# Side-chain swaps in an antibody Fv against Klebsiella TolB

Target, translocation protein TolB from Klebsiella (residues unprefixed): MAFALSKTGSLNLYVMDLGSGQIRQVTNGRSNNTEPSWFPDSQNLAFTSDQAGRPQVYKVNINGGTPQRITWEGSQNQDADVSADGKTMVMVSSAGGQQHIAKQDLETGGVQVLSSTFFRRNAKSGT

Starting Fv (heavy chain H: and light chain L:, each numbered sequentially): VH: EVQLQQSGAELVKPGASVKLSCTASGFTYTLPYIHWVKQRPEKGLEWIGRINLKIGSTKYDPKFQDKATITADTSSNTAYLQLSSLTSEDTAVYYCAGPDQDGLDYWGQGTTLTVSS VL: DIQMTQSPASLSASVGETVTITCRASGNVYKALAWYQQKQGKSPQLLVYNSDNLADGVPSRFSGSGSGTQYSLKINSLQPEDFGSYYCQHNDDPPWTFGGGTKLEIK

Folding the sequences together gives this model.
């Protein structure tokens, strides 16, 4: 089980071993790290962080290491949900103040808008 | 270890076009982006644009949108910068660069372009 | 689009001095601000990302700070290898524009 707590004055991620009940810290920065989602490998979490300024989605191994930024399209990305096969995620994405649901391919970084009410960005990366 | 290798120096006439290349090696491809940066001799660094090497999607600084075309060959992990209608203002060193985390950590050696009348 | 105004354009200093270089963004870049060093004839090298994070291998005499529209790079106790050019760049929304640069010369 993964969750966010404010033990250090900012939100960081923790994991609990459900068998033992032991809790350990996964992220340890001054940024706010929230909204974890498991990869199917049970080794990695996707999460929302403001470490790059505005919210973006990062990936971290629960056994340590530096979180890696995985969203580079749009001004804000948050609340990711990793697919059961670990190949895609869906998230709330923002561009130009407009929010939409987007799907990102986790191998290529390609982004597809799934739930757009109005917006087309034909002159830019398209989604 | 990531390495970005750029094509060699170019000497071209005004009005011509040129295509510069940047080949990436040692990537895990977790971050498949290549950026292009211009540096004129008396000027600083100017961001031209970027490409996703896997899907070919691009973003440009608007001031380069009619000058530059960025493409990729996914099979060779190579990005290209094509510059059209060359003028003396295009005489510069052109860098390719790639991010690791939140900055441009990896830089090619630069390609000198000279546009001579 | 965000414009980066970097100052000073040039700076003379002696080894052992402390210097500060500033960048002002025309709008909020939310600490998405990097600093690069470029020595003559070489490619740029990342020094600082996200306003105040040192890149791997960068000496602790370098420090970045700032938020909103105002950012600084501080170099304590200058060493001979620190002379060269310095650039800021924001990486919030594209275009990811650079500042005009600061040439740091030995006095």
């Amino acid at each position: 089980m993964a969750f966010a707590l404010s033990k250090t004055g900012s939100l960081n991620l923790y994991v609990m071993d459900l068998g033992s009940g032991q809790i350990r810290q996964v992220t340890n920065g001054r940024s706010n790290n929230t909204e974890p989602s498991w990869f199917p490998d049970s080794q990695n979490l996707a999460f929302t962080s403001d470490q790059a300024g505005r919210p973006q989605v990062y990936k971290v191994n629960i056994n340590g290491g530096t979180p890696q930024r995985i969203t580079w399209e749009g001004s804000q990305n948050q609340d990711a949900d990793v697919s059961a096969d670990g190949k895609t995620m869906v998230m709330v994405s923002s561009a130009g103040g407009q929010q939409h649901i987007a799907k990102q391919d986790l191998e290529t970084g390609g982004v597809q808008v799934l739930s757009s009410t109005f917006f087309r960005r034909n002159a830019k990366s398209g989604t | 270890e990531v390495q970005l290798q750029q094509s060699g120096a170019e000497l071209v006439k005004p009005g011509a076009s040129v295509k510069l290349s940047c080949t990436a090696s040692g990537f895990t491809y977790t971050l498949p982006y290549i950026h292009w940066v211009k540096q004129r001799p008396e000027k600083g660094l100017e961001w031209i644009g970027r490409i996703n090497l896997k899907i070919g999607s691009t973003k440009y600084d608007p001031k380069f949108q009619d000058k530059a075309t960025i493409t990729a060959d996914t099979s060779s992990n190579t990005a290209y910068l094509q510059l059209s209608s060359l003028t003396s203002e295009d005489t510069a060193v052109y860098y390719c660069a790639g991010p690791d985390q939140d900055g441009l950590d990896y830089w090619g050696q630069g390609t000198t372009l000279t546009v001579s009348s | 689009d965000i414009q980066m105004t970097q100052s000073p354009a040039s700076l003379s200093a002696s080894v052992g001095e402390t210097v500060t270089i500033t960048c002002r963004a025309s709008g909020n870049v939310y600490k998405a601000l990097a600093w690069y060093q470029q020595k003559q004839g070489k490619s740029p090298q990342l020094l600082v990302y996200n306003s105040d994070n040192l890149a791997d291998g960068v000496p602790s005499r370098f420090s970045g700070s700032g938020s909103g529209t105002q950012y600084s790079l501080k170099i304590n106790s200058l060493q001979p290898e620190d002379f060269g050019s310095y650039y800021c760049q924001h990486n919030d929304d594209p275009p990811w524009t650079f500042g005009g640069g600061t040439k740091l010369e030995i006095k």

All structures and binding effects described here were predicted by computation, and none was measured in a laboratory.

## H:S57K and L:N53Y

The first candidate swapped S to K at position H:57 and N to Y at position L:53. The serine, in CDR-H2, had grazed E73; the asparagine, in CDR-L2, had no stable contact. Binding was evaluated for the pair, which was predicted to help, and this became the working design.

H:K57 formed a salt bridge with E73, while L:Y53 packed against R30 and Q51. L:D93 now hydrogen-bonded to S75, but the bridges from H:K59 to E73 and H:D102 to R69 disappeared. Either longer side chain may have supplied the gain.

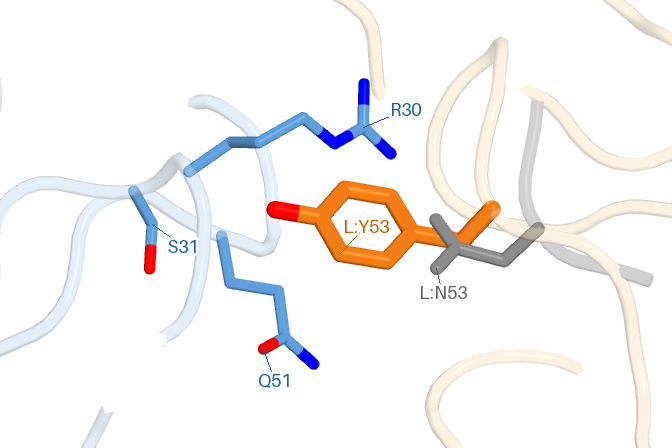
L:N53Y near R30, S31 and Q51, with the old side chain gray, the new one orange and target residues blue. Each close-up shows one of several predicted models, with close polar atoms joined by dashes; the description keeps to bonds found in a majority of the models.

## L:Y30Q and L:N50F

Y to Q at position L:30 accompanied N to F at position L:50. The CDR-L1 tyrosine had rested on G53 and R54, and the CDR-L2 asparagine had hydrogen-bonded to the Q51 backbone. The predicted affinity trailed far behind that of the working design.

No reliable pose emerged. Losing either the aromatic ring or the hydrogen-bonding amide could have been responsible.

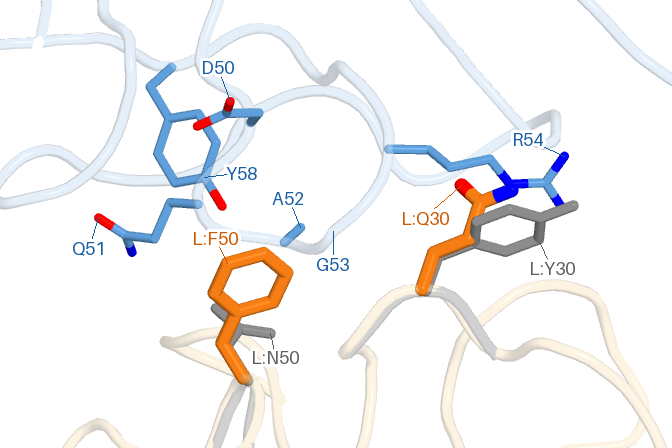
L:Y30Q and L:N50F laid onto the earlier pose, near Q51, G53 and R54.

## H:I55L and L:Y53R

This candidate swapped I to L at position H:55 and Y to R at position L:53. The CDR-H2 isoleucine had brushed T108 and G110, while the tyrosine had covered R30 and Q51. Once both were introduced, the Fv became a much weaker predicted binder.

It could not be placed confidently. Arginine beside the positively charged R30 seemed the likelier problem, although the leucine was not tested alone.

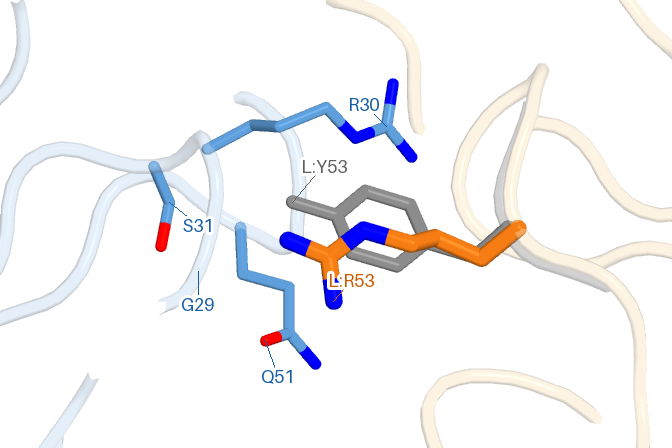
L:Y53R laid onto the earlier pose, near R30, S31 and Q51.

## H:Y33F and L:Y53P

Y to F at position H:33 was paired with Y to P at position L:53. H:Y33, in CDR-H1, had packed on W72 and hydrogen-bonded to E73; L:Y53 had lain against R30 and Q51. Evaluated together, the swaps severely hurt predicted binding.

Phenylalanine retained W72 but had no hydroxyl for E73, and proline made no lasting contact. The pose moved, breaking the bridges from H:K57 to E73 and L:D52 to R30. New contacts with T108 and R69 apparently did not compensate.

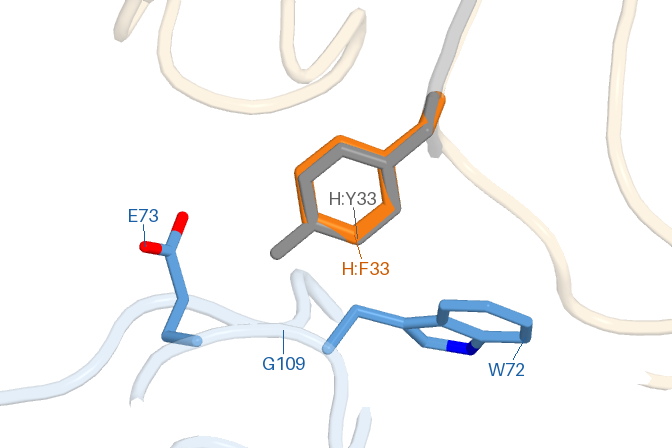
H:Y33F near W72, E73 and G109.

## H:P99L

P to L at position H:99 replaced a CDR-H3 residue that had packed against W72. The computed affinity fell short of the working design's.

Leucine scarcely reached W72, and the pose shifted. H:P32 picked up W72, but H:R50 lost its hydrogen bond to that residue's backbone, and H:D102 lost its bond to Q51. Leucine may have been too long for the site.

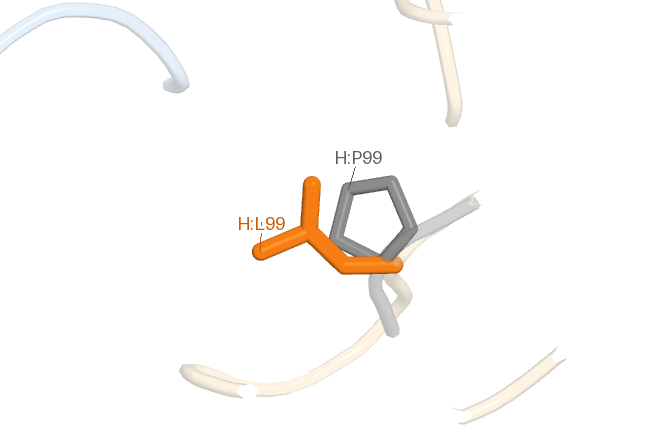
H:P99L, with the old binder laid onto the new pose.

## H:G103A

G to A at position H:103 altered a CDR-H3 residue with no regular target contact. With this swap, the Fv was predicted to bind more tightly, and it became the working design.

Alanine made no steady contact either, but neighboring H:D102 regained its bridge to R69, and H:K57 packed against E73. The effect was probably indirect, perhaps through a less flexible loop.

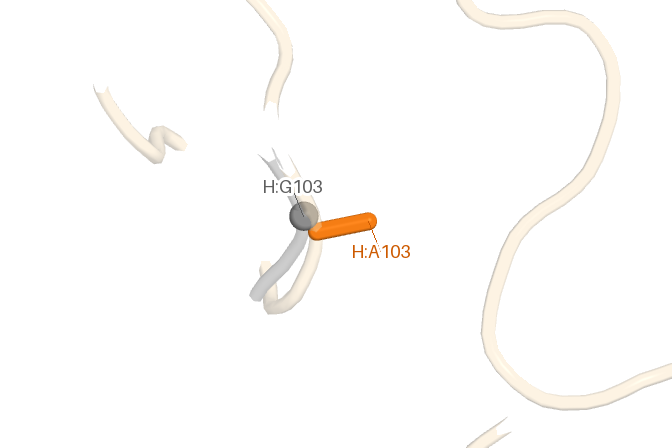
Close-up of H:G103A.

## H:P32Y and L:Y53N

This candidate combined P to Y at position H:32 with Y to N at position L:53. The CDR-H1 proline had only skimmed T108, whereas the tyrosine had packed on R30 and Q51. On evaluation, the combination greatly harmed predicted binding.

No dependable pose was found. Asparagine had been compatible with a pose in the starting design, which cast suspicion on the bulky H:Y32, though lost light-chain packing may have contributed.

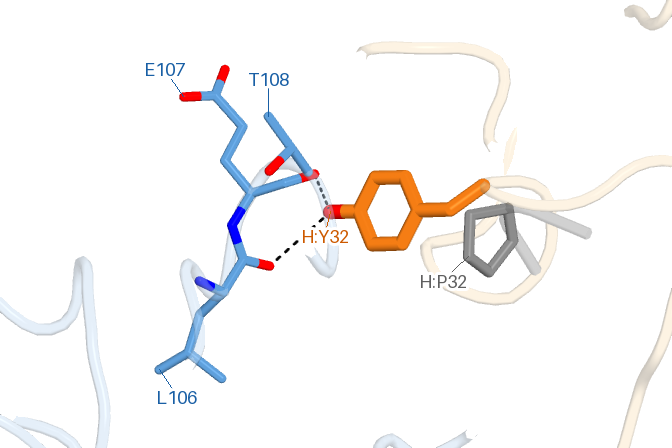
H:P32Y near L106, E107 and T108.

## H:I55T

I to T at position H:55 changed a side chain in light contact with T108 and G110. The expected affinity roughly equaled that of the working design, which was retained.

Threonine touched the same residues just as lightly, suggesting that this position did not need a hydrophobic side chain.

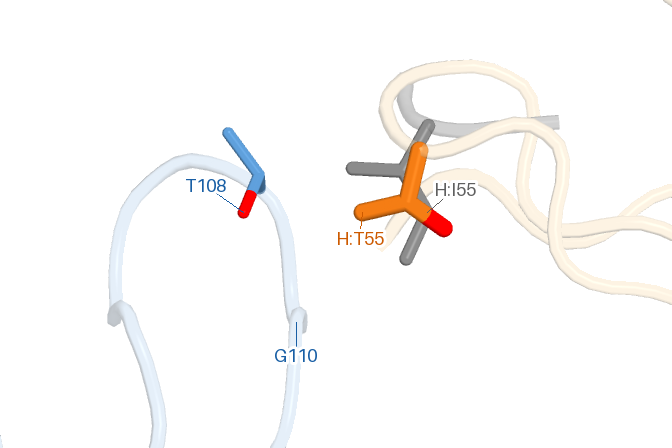
H:I55T near T108 and G110.

## H:I55E and L:Y53R

I to E at position H:55 came with Y to R at position L:53. The isoleucine had bordered T108 and G110, and the tyrosine had leaned on R30 and Q51. Once these were in place, the Fv was modelled as a far weaker binder.

Glutamate kept the marginal contacts. Arginine left R30 and merely grazed D50 through G53. Both candidates carrying L:R53 had fared poorly, consistent with charge repulsion, although neither isolated it.

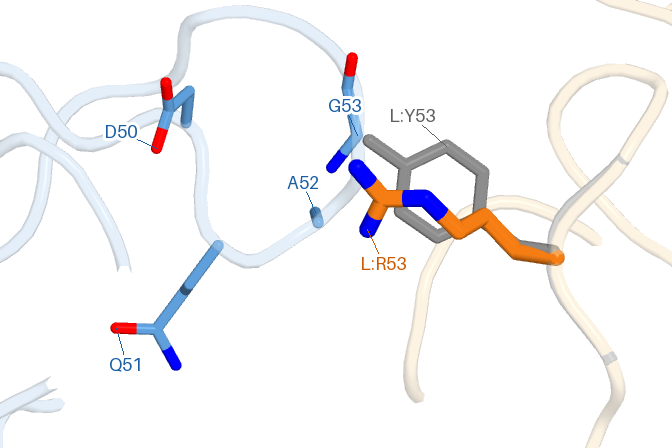
L:Y53R near D50, Q51, A52 and G53, with the old binder laid onto the new pose.

## L:D52I and L:Y53F

Two adjacent residues were swapped, D to I at position L:52 and Y to F at position L:53. The aspartate had held R30 by a salt bridge and a backbone hydrogen bond; the tyrosine had contacted R30 and Q51. Binding was evaluated for the pair, which was predicted to hurt.

Isoleucine hardly touched R30, and phenylalanine kept R30 but lost Q51. Removing the countercharge, the hydroxyl or both could explain the decline.

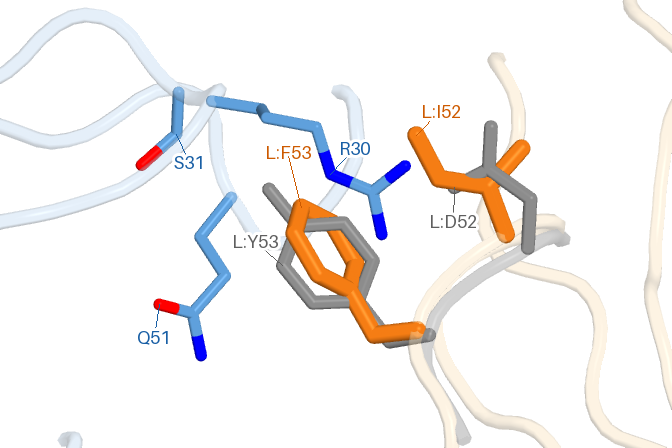
L:D52I and L:Y53F near R30, S31 and Q51.

## H:K57S and L:W96F

K to S at position H:57 was combined with W to F at position L:96. The lysine had packed against and bridged to E73, and the CDR-L3 tryptophan had packed on W72. The predicted affinity trailed that of the working design.

Serine only brushed E73, phenylalanine lost its hold on W72, and the L:D93 hydrogen bond to S75 vanished. Both smaller side chains seemed to lack the necessary reach.

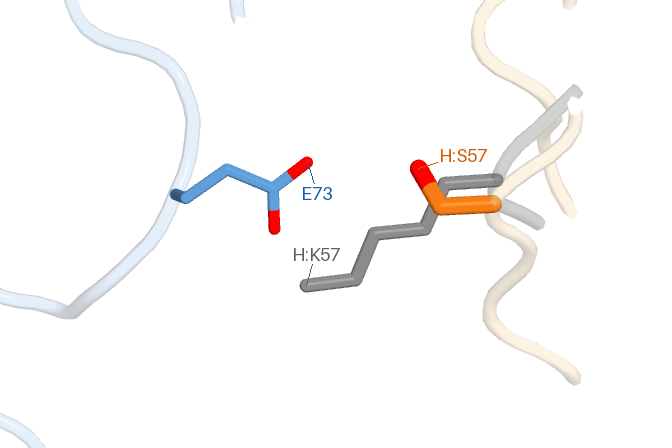
H:K57S near E73.

## H:T30I and H:P99V

This candidate swapped T to I at position H:30 and P to V at position H:99. The CDR-H1 threonine had packed on Q68 and I70, and the proline on W72. Once both were introduced, the Fv became a tighter predicted binder and was carried forward as the working design.

Isoleucine packed on I70, and valine, unlike the earlier leucine, stayed against W72. The bridge from H:D102 to R69 was lost again. Better hydrophobic fit at either site was a plausible cause.

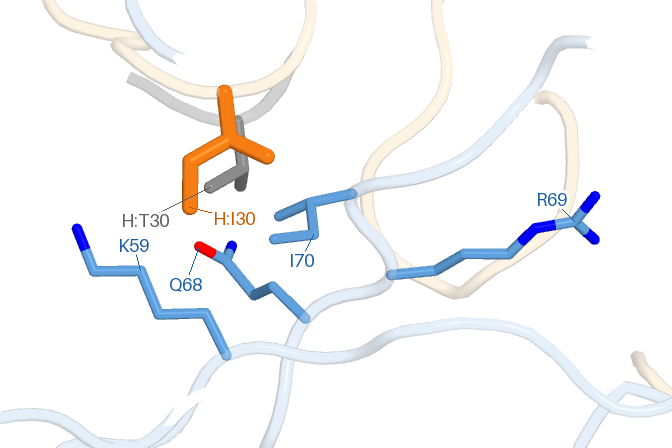
H:T30I near K59, Q68, R69 and I70.

## H:L31F and L:Y30D

L to F at position H:31 accompanied Y to D at position L:30. The CDR-H1 leucine by then touched W72 only faintly, while the tyrosine packed on G53 and R54. When evaluated, these swaps sharply reduced predicted binding.

No trustworthy pose resulted. Aspartate might have paired with R54 but offered no ring to pack there, and phenylalanine may have crowded the W72 region.

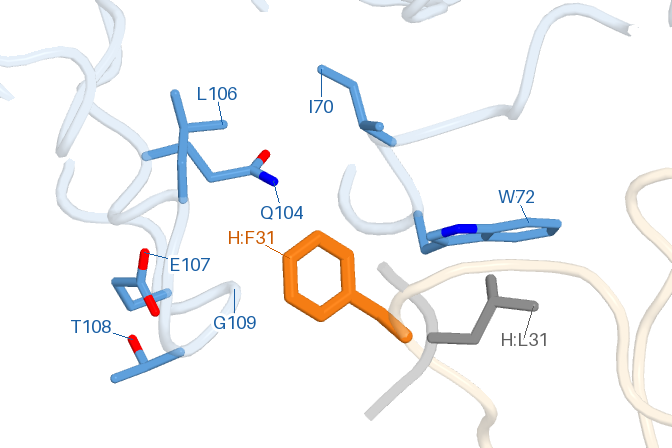
H:L31F near I70, W72 and T108.

## L:D92N

D to N at position L:92 neutralized a CDR-L3 residue that had formed a salt bridge with R54. The computed affinity lagged behind the working design's.

Asparagine still hydrogen-bonded to R54. Because the two side chains were nearly identical in shape, the loss pointed to the negative charge.

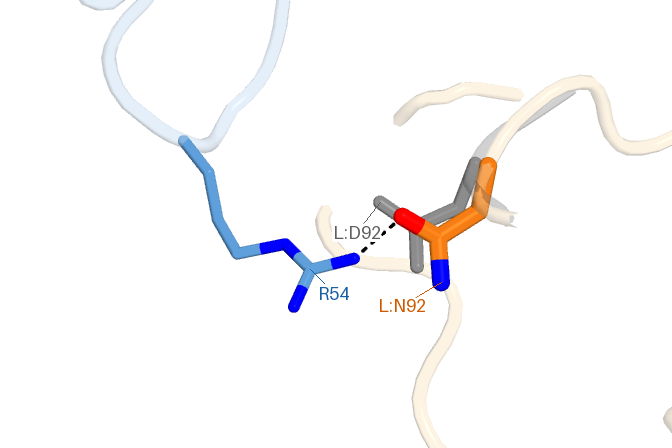
L:D92N near R54.

## L:Y30F

Y to F at position L:30 removed the hydroxyl from the ring lying on G53 and R54. With this swap, the Fv was predicted to bind about as tightly as before, and tyrosine was kept.

Phenylalanine lost G53 but still packed on R54, suggesting that the ring mattered more than its hydroxyl.

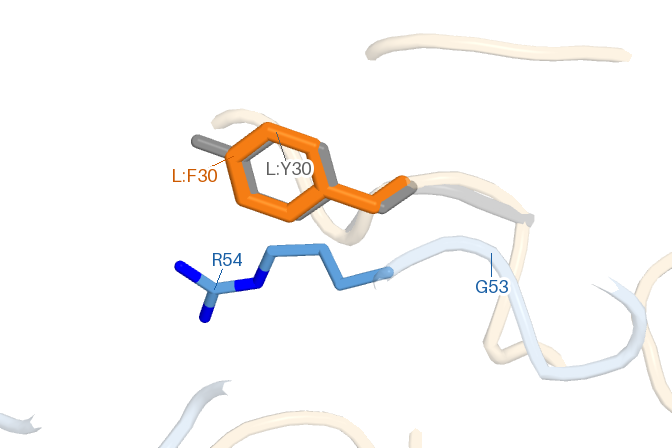
L:Y30F near G53 and R54.

## H:I30V

I to V at position H:30 shortened the side chain packed against I70. Binding was evaluated for this swap, which was predicted neither to help nor to hurt appreciably, so isoleucine remained.

Valine packed on Q68 instead, apparently trading one contact for a comparable one.

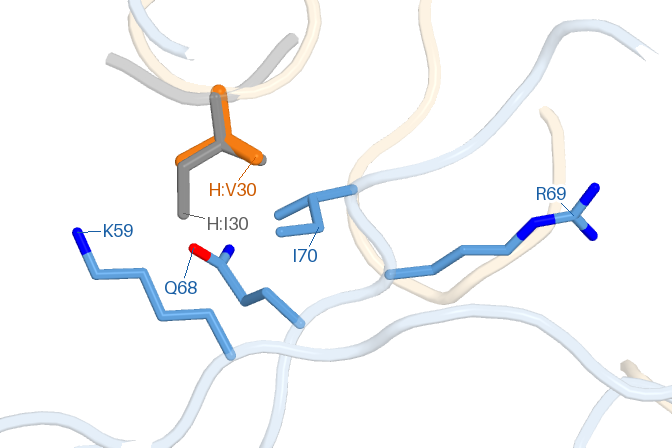
H:I30V near K59, Q68, R69 and I70.

## The final design and what TolB favored

The best design carried H:T30I, H:S57K, H:P99V, H:G103A and L:N53Y. It had a confidently modelled interface and was predicted to bind far better than the starting Fv.

Final sequence: VH: EVQLQQSGAELVKPGASVKLSCTASGFTYILPYIHWVKQRPEKGLEWIGRINLKIGKTKYDPKFQDKATITADTSSNTAYLQLSSLTSEDTAVYYCAGVDQDALDYWGQGTTLTVSS VL: DIQMTQSPASLSASVGETVTITCRASGNVYKALAWYQQKQGKSPQLLVYNSDYLADGVPSRFSGSGSGTQYSLKINSLQPEDFGSYYCQHNDDPPWTFGGGTKLEIK

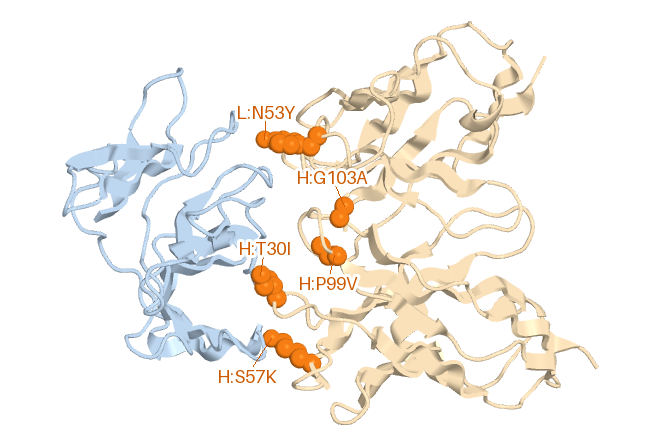
The final complex, with the target pale blue, the binder pale orange and side chains differing from the start as orange spheres.

The predictions favored hydrophobic packing around W72, supplied by H:Y33, H:V99 and L:W96, with a compact residue at H:99. Neighboring E73 was met by the H:Y33 hydroxyl and the positive charges of H:R50 and H:K57.

Target arginines R54 and R30 each suited an aromatic ring together with acidic partners. R54 took tyrosine or phenylalanine at L:30 alongside L:D92 and L:D93, while R30 took L:Y53 and L:D52. Hydrogen bonds from L:N50 to Q51, H:N52 to T108, H:D100 to Q68 and H:D102 to Q51 and Y58 completed the polar interface. Alanine was preferred to glycine at H:103, whereas H:30 accepted isoleucine or valine and H:55 isoleucine or threonine.

Single swaps argued against leucine at H:99 and against neutralizing L:D92. Less certainly, because they came in pairs, the predictions disfavored bulky aromatics at H:31 and H:32, arginine at L:53, removal of the rings at L:30 and L:53, and trimming of the side chains reaching R30, W72 and E73.